Mutational analysis of a minibinder against 4-hydroxy-tetrahydrodipicolinate reductase

Target, 4-hydroxy-tetrahydrodipicolinate reductase: MNIALFGYGRMGKMIEQIAINRNHTIVAKIDADTKEIDFSNIDVAIDFSLPDAAFSNIEKCINNNTPIISGTTGWLNRYDEAVTLCKQKQGAFIYASNFSLGVNIFFELNSYLAKMMKSLEQYNVTMEEIHHTKKLDAPSGTAITLAEGVLEHSKHKGWQLNNADENHIPIVAKRIPEVPGTHTVSYNSKVDSIDITHTAHNREGFALGAVIAAEWIVGKTGVFSMKDVLELN

Starting binder, 77 residues: MNYQELSRDELREELRELFIKEFTEIYGIDEEDIPEAKAIINSFFKVIPEEEIREHPEEFLLEVIIFAARYMMFDPI

Structure prediction before any mutation:
């Protein structure tokens, strides 16, 4: 496929590398200095740009009948506007804040497990996340998303970092040198335990997921999600 | 630091320098990474109202650092 990249920073370069290894061609690398885009040779666009550029990139692609995948955050105050335009123009569009295949599967697994466990009062739920020592936020954004998935099916009132009362899911945040990110959700009882764990081994999974979504969206019409790409509906 | 008293240009330069310093301390970025990092915070100046930045400069910097770590492949998740 002929792929256009909107944004060519570290993420865009990783996407290019993966796309080439999957026998695709990068036909355009678009940034703020790009004056004109020849859409006639583009099968799909991948947008990892900046908050002030993302909507314009999406709009250009939709208006030129080019499928677009966007992973740029910080523009979502205009998300509904992009969806409306996509439907009006019969375009094809995916936004995701995380294109990692494993993370998206893990979110769905977590929600499904929480649904199955919600009436089993003998189980307690706890969460742990482990990241490198320099990570500034705790709990991680991924841990918060997992906790929200559990809360949809639980009597808990929320989550609390490290130490939690009986009405809150405890999230333990550990900081260990050189750990890229590990998340565990645990259900414990007197007789058994169920743990689900996702471990990132490297940083490439995000870029791989974006290329796979781009492969998937070609020839489609509509607004889609990573659930559609992964057939988790 | 009294961010309310700075001009817009002074505010932006102060926060840009502080961002580069903190981001370098956390992730060990090289001189060749600085233009991309600066482009990121400059984009945030365009999308976040200036009065919000002046009122909550620490929250602004944290948001920029988290975005930059993801975007530049240091901490994608």
């Amino acid at each position: 496929m002929n792929i256009a990249l909107f944004g060519y920073g570290r993420m865009g370069k990783m996407i290019e590398q993966i796309a080439i290894n999957r026998n695709h061609t990068i036909v355009a690398k678009i940034d703020a200095d790009t004056k004109e885009i020849d859409f006639s040779n583009i099968d799909v666009a991948i947008d990892f740009s900046l908050p002030d550029a993302a909507f314009s990139n999406i709009e250009k692609c939709i208006n030129n009948n080019t499928p677009i995948i966007s992973g740029t955050t910080g523009w979502l105050n205009r998300y509904d506007e992009a969806v409306t335009l996509c439907k009006q123009k019969q375009g094809a569009f995916i936004y995701a804040s995380n294109f990692s295949l494993g993370v998206n599967i893990f979110f769905e697994l977590n929600s499904y497990l929480a649904k199955m466990m919600k009436s089993l009062e003998q189980y307690n739920v706890t969460m742990e996340e482990i990241h490198h020592t320099k990570k500034l936020d705790a709990p991680s954004g991924t841990a918060i998303t997992l906790a929200e998935g559990v809360l949809e099916h639980s009597k808990h009132k929320g989550w609390q970092l490290n130490n939690a009362d009986e009405n809150h899911i405890p999230i333990v945040a550990k900081r260990i040198p050189e750990v890229p990110g590990t998340h565990t959700v645990s259900y414990n009882s007197k007789v058994d335990s169920i743990d689900i764990t996702h471990t990132a081994h490297n940083r490439e999974g995000f870029a791989l997921g974006a290329v796979i979504a781009a492969e998937w969206i070609v020839g489609k019409t509509g607004v889609f999600s990573m659930k559609d790409v992964l057939e988790l509906n | 630091m009294n961010y309310q008293e700075l001009s817009r240009d002074e505010l932006r330069e102060e926060l840009r320098e502080l961002f580069i310093k903190e981001f370098t301390e956390i992730y060990g970025i090289d001189e060749e990474d600085i233009p991309e990092a600066k482009a990121i915070i400059n984009s945030f100046f365009k999308v976040i109202p200036e009065e919000e930045i002046r009122e909550h400069p620490e929250e602004f910097l944290l948001e920029v650092i988290i975005f930059a770590a993801r975007y530049m492949m240091f901490d994608p998740i």

The site consisted largely of target loops. Binder helix 2 lay along target Leu50, Pro51 and Asp52 and reached Arg10, while helix 1 met target His132, Lys134 and Leu136. Helix 4 touched both regions and, with the C-terminal tail, extended to target Met11, Arg203 and Phe206. All structures and changes in binding were computed, and none was checked by experiment. Mutations were made in the binder, each time on the best design so far, termed the parent.

1. Mutation of glutamate 25 to asparagine, isoleucine 26 to leucine and phenylalanine 67 to histidine was predicted to be deleterious. Asn25 lost the backbone hydrogen bond to target Lys134, and Leu26 stopped packing against that lysine. His67 exchanged packing on target Pro51 and Thr73 for a hydrogen bond to Thr73. Reduced nonpolar contact may explain the result, although no mutation was isolated.

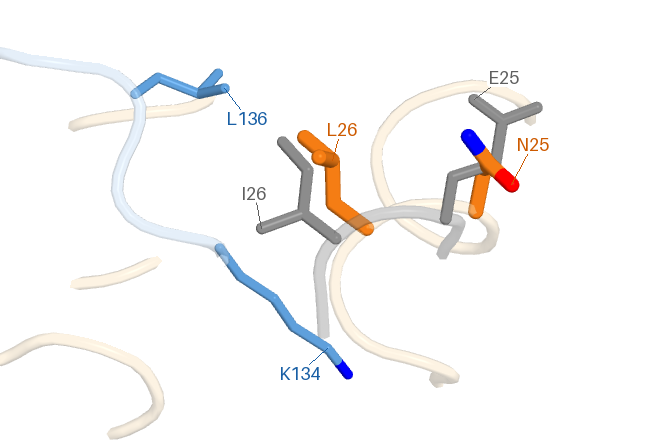
Isoleucine 26 to leucine and glutamate 25 to asparagine near target Lys134 and Leu136, with old side chains gray, new ones orange and target residues blue. The close-ups each come from a single predicted structure, whose polar contacts are dashed; the discussion ignores those that don't recur across predictions.

2. Arginine 70 to glycine with aspartate 75 to glycine was predicted to be neutral, and the parent was retained. Position 70 gave up hydrogen bonds to the backbone of target Gly71 and Ser97, and position 75 released target His132. Neither side chain appeared essential, though new contacts between binder Tyr27 and target Lys134 may have compensated.

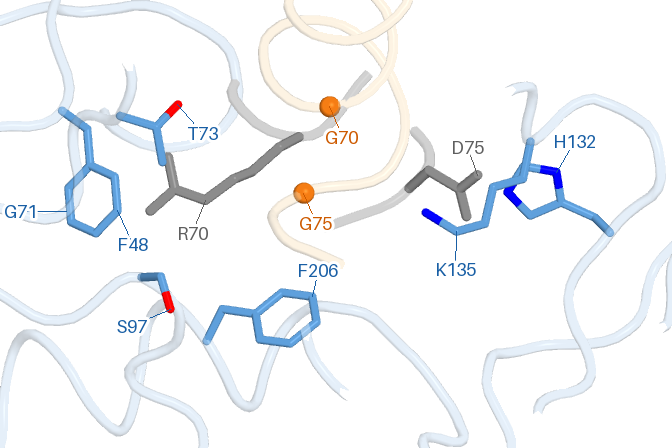
Arginine 70 and aspartate 75 to glycine, with target Gly71, Ser97 and His132.

3. With serine 43 to arginine and tyrosine 71 to threonine, the modelled interface deteriorated sharply. Ser43 had hydrogen bonded to both backbone and side chain of target Asp52, whereas Arg43 formed a salt bridge, and binder Lys46 lost its own bridge to that aspartate. Thr71 made a backbone hydrogen bond with target Met11 but lacked the ring's packing on Phe48, Ser49 and Leu50. Either mutation could have been responsible.

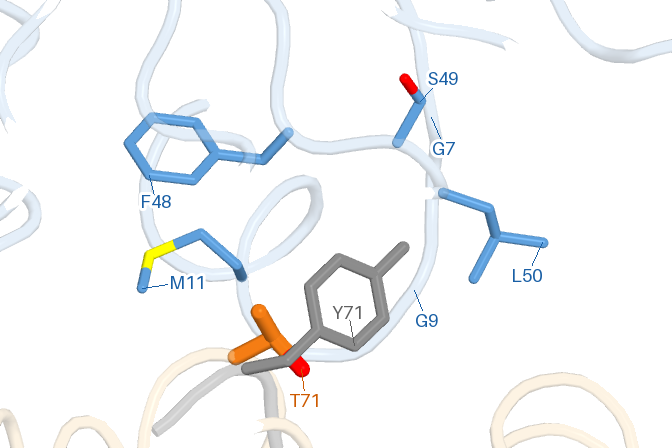
Tyrosine 71 to threonine beside target Met11, Phe48, Ser49 and Leu50.

4. Glutamate 25 to arginine and phenylalanine 44 to leucine were together predicted to be neutral. Position 25 again lost its bond to target Lys134, and Leu44 only grazed target Pro51, on which the ring had rested. Both contacts seemed dispensable, which pointed toward positions 26 or 67 as the cost in variant 1.

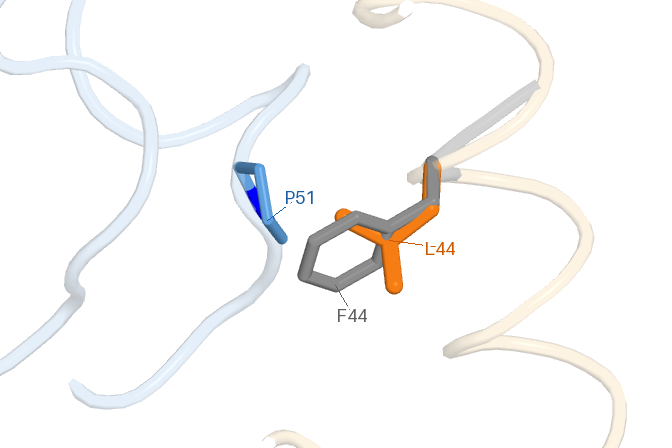
Phenylalanine 44 to leucine next to target Pro51.

5. The variant carrying glutamate 25 to glutamine and isoleucine 77 to tyrosine was predicted to be neutral. Gln25 made no lasting contact. Where Ile77 had scarcely reached the target, Tyr77 packed against target Val103, Ala200 and Arg203 and hydrogen bonded to Thr142, Asn202 and Gly205. The contacts did not explain the absence of a gain.

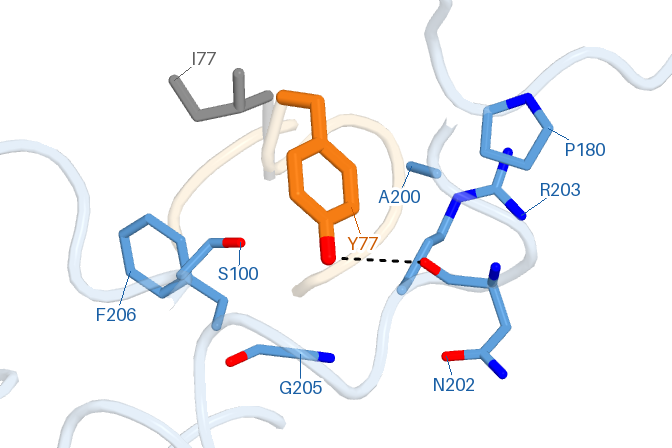
Isoleucine 77 to tyrosine among target Ala200, Asn202, Arg203 and Gly205.

6. With methionine 73 to leucine and proline 76 to tyrosine, the modelled interface improved, and this variant became the parent. Leu73 preserved the methionine's contacts with target Arg10, Met11, Met14 and Arg203. Pro76 had touched only target Arg203, while Tyr76 also reached His132, Pro180 and Asn202. The broader aromatic surface was the likelier source of the gain, although neither mutation was tested alone.

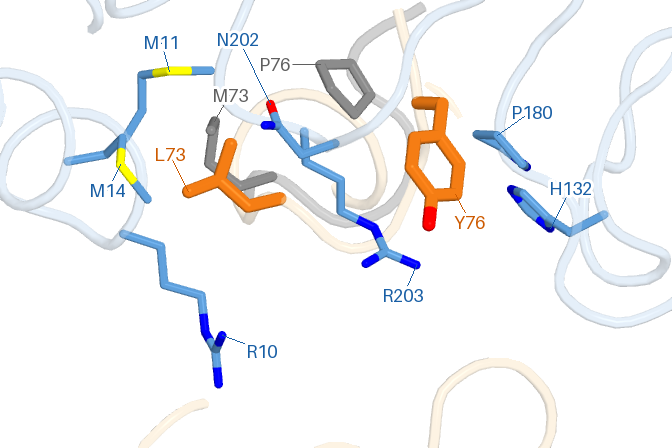
Methionine 73 to leucine and proline 76 to tyrosine, with target Met11, His132, Pro180 and Arg203.

7. Combining alanine 39 to methionine, arginine 70 to tryptophan and tyrosine 76 to tryptophan was predicted to be deleterious. Met39 gained contact with target Leu50, and Trp76 kept the tyrosine's partners. Trp70 traded a hydrogen bond to target Ser97 for packing on Met11 and Phe48. The added bulk may have displaced helix 2, since binder Glu36 and Ile40 lost their contacts.

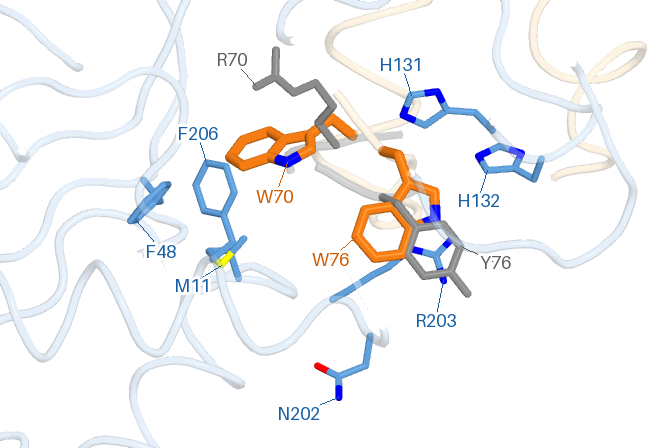
Tyrosine 76 and arginine 70 to tryptophan, with target Met11, Phe48, His132 and Phe206.

8. After mutation of lysine 46 to glutamate, leucine 73 to glycine and aspartate 75 to tyrosine, the modelled interface deteriorated. Glu46 replaced a salt bridge to target Asp52 with a like charge. Gly73 kept its backbone bond to target Arg203 but lost all packing, and Tyr75 rested on target His132 and Lys135 without the aspartate's polar bonds. Any of these could have contributed.

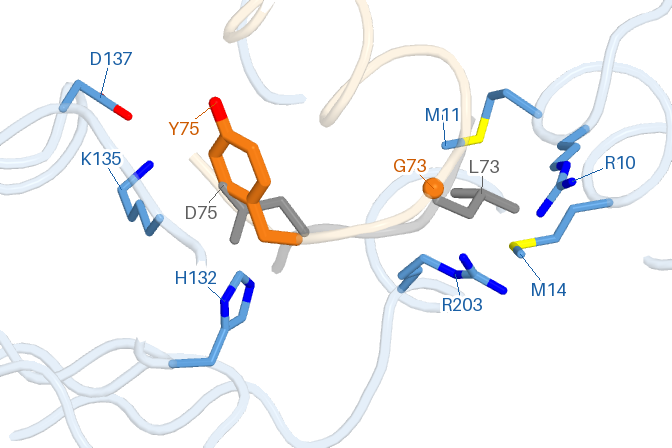
Aspartate 75 to tyrosine and leucine 73 to glycine, with target Met11, Met14, His132 and Lys135.

9. Tyrosine 71 to tryptophan with phenylalanine 74 to aspartate was predicted to be deleterious. Trp71 still packed on target Phe48 but lost the tyrosine's hydrogen bonds to the backbone of target Met11, Gly71 and Thr73. Asp74 left target Arg10 and touched Arg203 without forming a salt bridge. As in variant 3, replacing Tyr71 was a plausible cause, but so was removing the ring at 74.

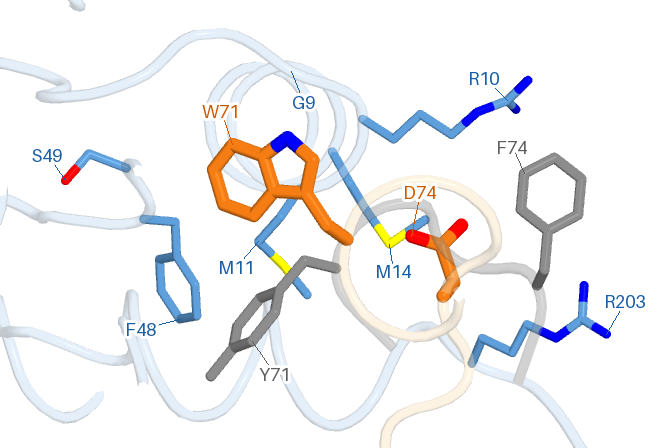
Tyrosine 71 to tryptophan and phenylalanine 74 to aspartate near target Arg10, Phe48 and Arg203.

10. Alanine 39 to glycine and tyrosine 76 to tryptophan were jointly predicted to be neutral. Position 39 remained at the edge of target Leu50. Trp76 retained target Pro180, Asn202 and Arg203, exchanging His132 for His201. Either ring seemed acceptable, suggesting that Met39 or Trp70 had carried the penalty in variant 7.

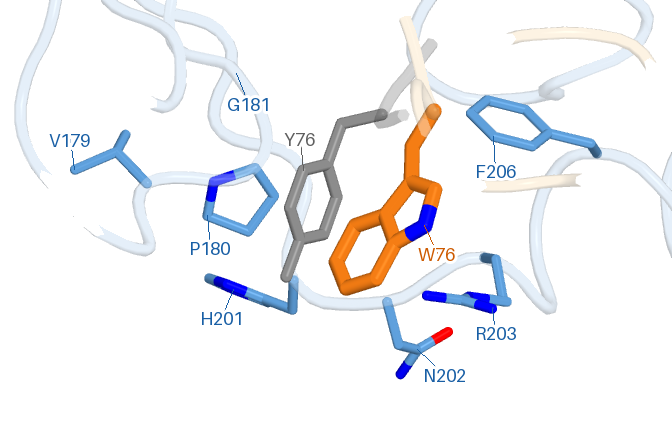
Tyrosine 76 to tryptophan beside target Pro180, His201, Asn202 and Arg203.

11. Serine 43 to glutamate with isoleucine 77 to alanine was predicted to be strongly deleterious. The binder could not be placed reliably, so its new contacts were unknown. In the parent, Ser43 bonded to target Asp52 and Ile77 touched target Phe206. Repulsion between Glu43 and the aspartate was one possible explanation.

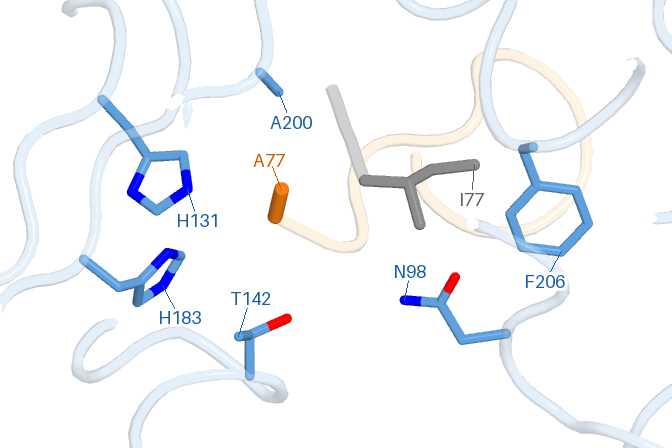
Isoleucine 77 to alanine, with target Asn98, His131, Thr142 and Phe206.

12. Combining tyrosine 27 to glutamine, isoleucine 65 to glutamate and isoleucine 77 to aspartate was predicted to be beneficial, and all three passed into the new parent. Gln27 kept the hydrogen bond to target Lys134, and Glu65 still lay against target Leu136. Asp77 left target Phe206, formed a salt bridge with Lys135 and hydrogen bonded to Gly141 and Thr142. Backbone amides at the start of a helix commonly accommodate a carboxylate, and this fit probably outweighed the nearby negative charge of target Asp137, though Asp77 was not tested separately.

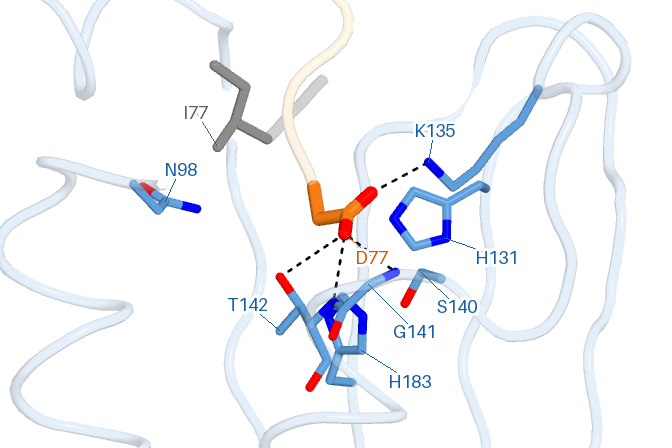
Isoleucine 77 to aspartate among target Lys135, Ser140, Gly141 and Thr142.

13. With serine 43 to methionine, isoleucine 66 to asparagine and methionine 72 to glutamate, the modelled interface deteriorated severely. No dependable bound arrangement emerged. The parent residues had contacted target Asp52, Asp137 and Arg10, respectively. Loss of the serine hydroxyl was again a candidate, but the cause could not be traced through contacts.

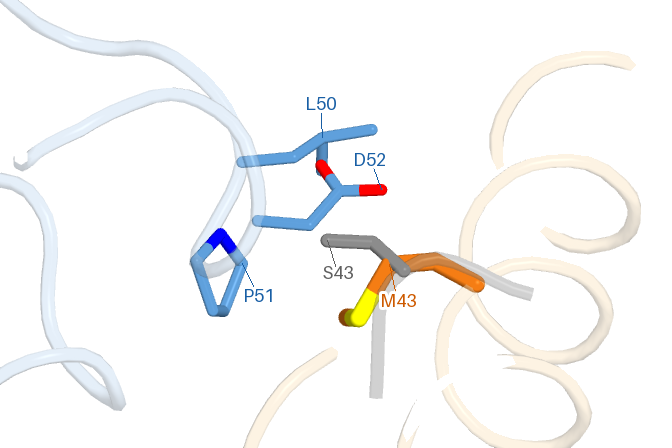
Serine 43 to methionine near target Leu50, Pro51 and Asp52.

14. Isoleucine 40 to leucine with phenylalanine 44 to tyrosine was predicted to be deleterious. Leu40 packed on target Leu50 and Pro51, where isoleucine had made little contact, and Tyr44 added a hydrogen bond to target Thr73. Elsewhere, binder Gln27 lost its bond to target Lys134 and binder Phe67 left target Leu50. Local gains may have come at the expense of the overall fit.

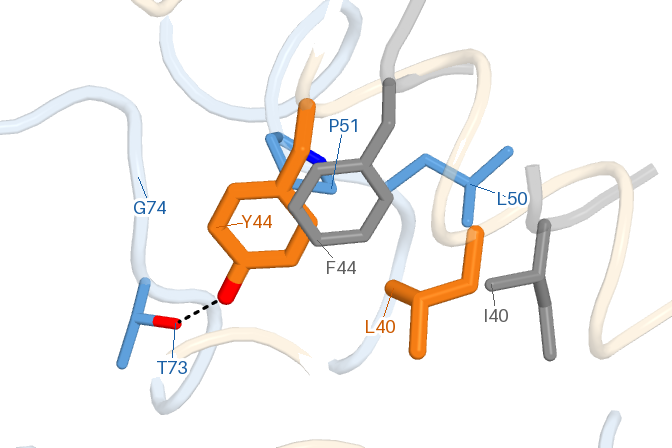
Phenylalanine 44 to tyrosine and isoleucine 40 to leucine, with target Leu50, Pro51 and Thr73.

15. Mutation of serine 43 to valine, phenylalanine 44 to tyrosine and arginine 70 to alanine was predicted to be strongly deleterious. Val43 packed against target Leu50, Pro51 and Asp52 but made none of the serine's hydrogen bonds. Tyr44 stayed on target Pro51, and Ala70 lost target Ser97. Because removal of Arg70 had been tolerated in variant 2, Val43 was the stronger suspect, possibly together with Tyr44.

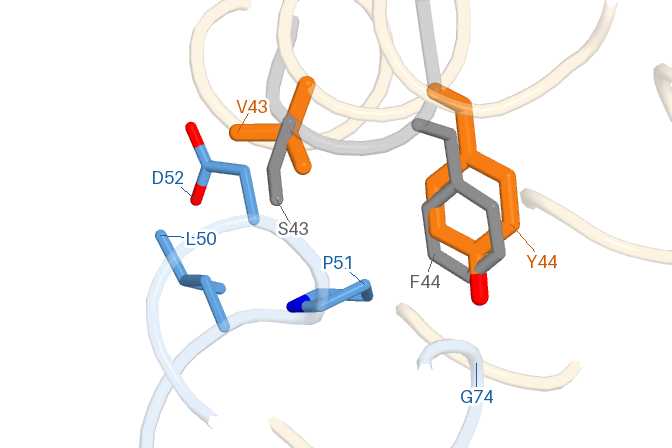
Serine 43 to valine and phenylalanine 44 to tyrosine beside target Leu50, Pro51 and Asp52.

16. Following isoleucine 26 to valine, serine 43 to lysine and isoleucine 66 to serine, the modelled interface deteriorated greatly. Val26 maintained contact with target Leu136, while Ser66 lost target Asp137. Lys43 formed a salt bridge with target Asp52 in place of the serine's hydrogen bonds. As with arginine, complementary charge seemed a poor substitute for a small hydroxyl group.

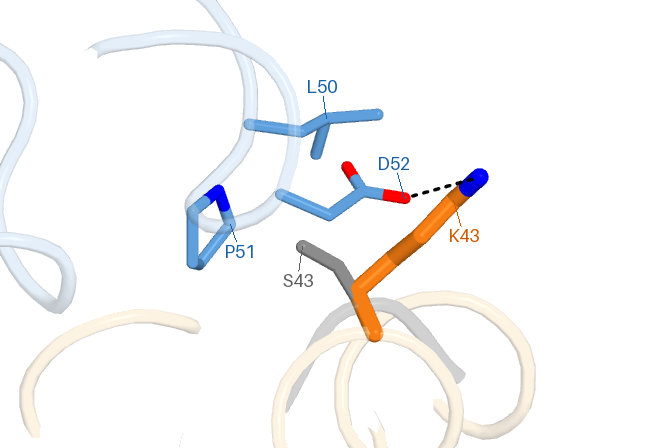
Serine 43 to lysine near target Leu50, Pro51 and Asp52.

17. Aspartate 33 to glutamate with glutamate 36 to histidine was predicted to be deleterious. Glu33 preserved the salt bridge to target Arg10, and His36 lost only a marginal contact with target Gly9. These local changes explained little, although the loss of the bridge between binder Asp77 and target Lys135 may have mattered.

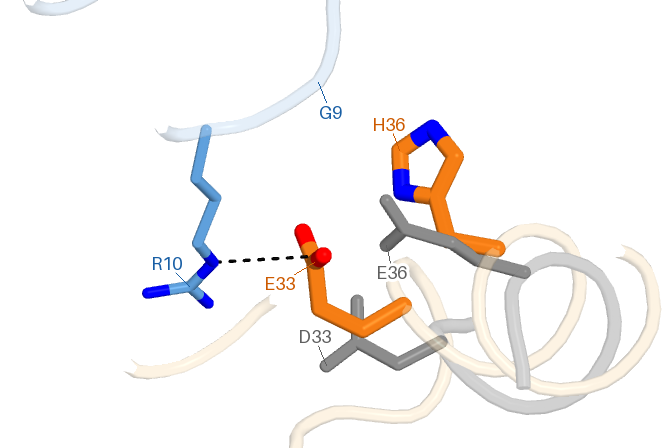
Aspartate 33 to glutamate and glutamate 36 to histidine beside target Gly9 and Arg10.

18. With valine 47 to tryptophan and arginine 70 to tyrosine, the modelled interface deteriorated sharply. Trp47 extended beyond target Pro51 and Asp52 to target Gly74, Trp75, Asn77 and Arg78. Tyr70 exchanged the bond to target Ser97 for packing on Phe206. Binder Ser43, Glu65 and Met72 lost contacts, suggesting that the larger rings disturbed the seating of the helices.

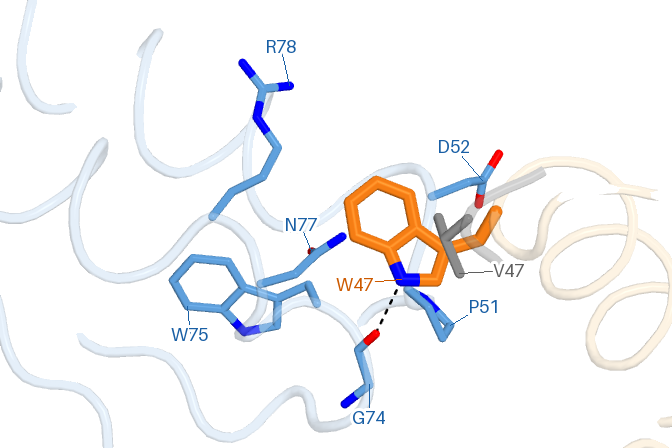
Valine 47 to tryptophan, with target Pro51, Asp52, Gly74 and Trp75.

Variant 12 was the best design overall and was predicted to bind far better than the start. It carried Leu73 and Tyr76 from variant 6, together with Gln27, Glu65 and Asp77.

Final binder: MNYQELSRDELREELRELFIKEFTEIQGIDEEDIPEAKAIINSFFKVIPEEEIREHPEEFLLEVEIFAARYMLFDYD

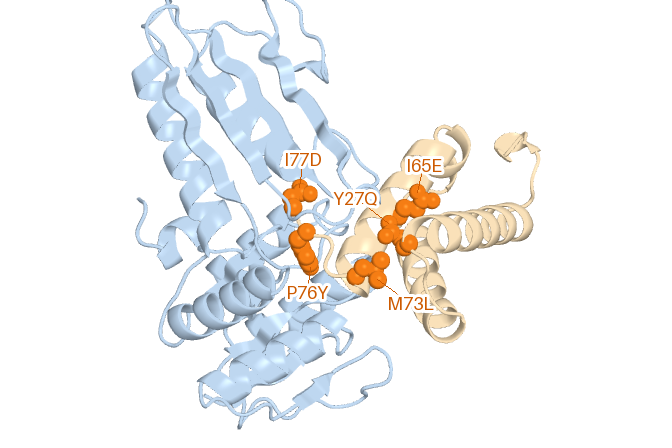
The final complex, with the target pale blue, the binder pale orange and side chains that differ from the start as orange spheres.

The predictions favored a binder with two polar anchors: serine at 43, hydrogen bonded to target Asp52, and aspartate at 77, set against target Lys135, Gly141 and Thr142. Every replacement of Ser43, whether basic, acidic or nonpolar, accompanied a large predicted loss, though always alongside other mutations.

They also favored tyrosine at 71 beside target Ser49 and Leu50, leucine or methionine at 73, phenylalanine at 74, and tyrosine or tryptophan at 76. The partners of this segment shifted between models: in the final complex, binder Phe74 covered target Arg10, Met11, Met14 and Arg203, and binder Tyr76 lay on target Met11 and Phe206. The retained salt bridges joined binder Asp33 to target Arg10 and binder Lys46 to target Asp52.

Position 25 appeared tolerant, as did smaller side chains at 44, 70 and 75. The predictions disfavored variants with acidic residues facing target Asp52, aromatic rings at 70, or added bulk at 39, 44 and 47, even when those side chains touched more of the target.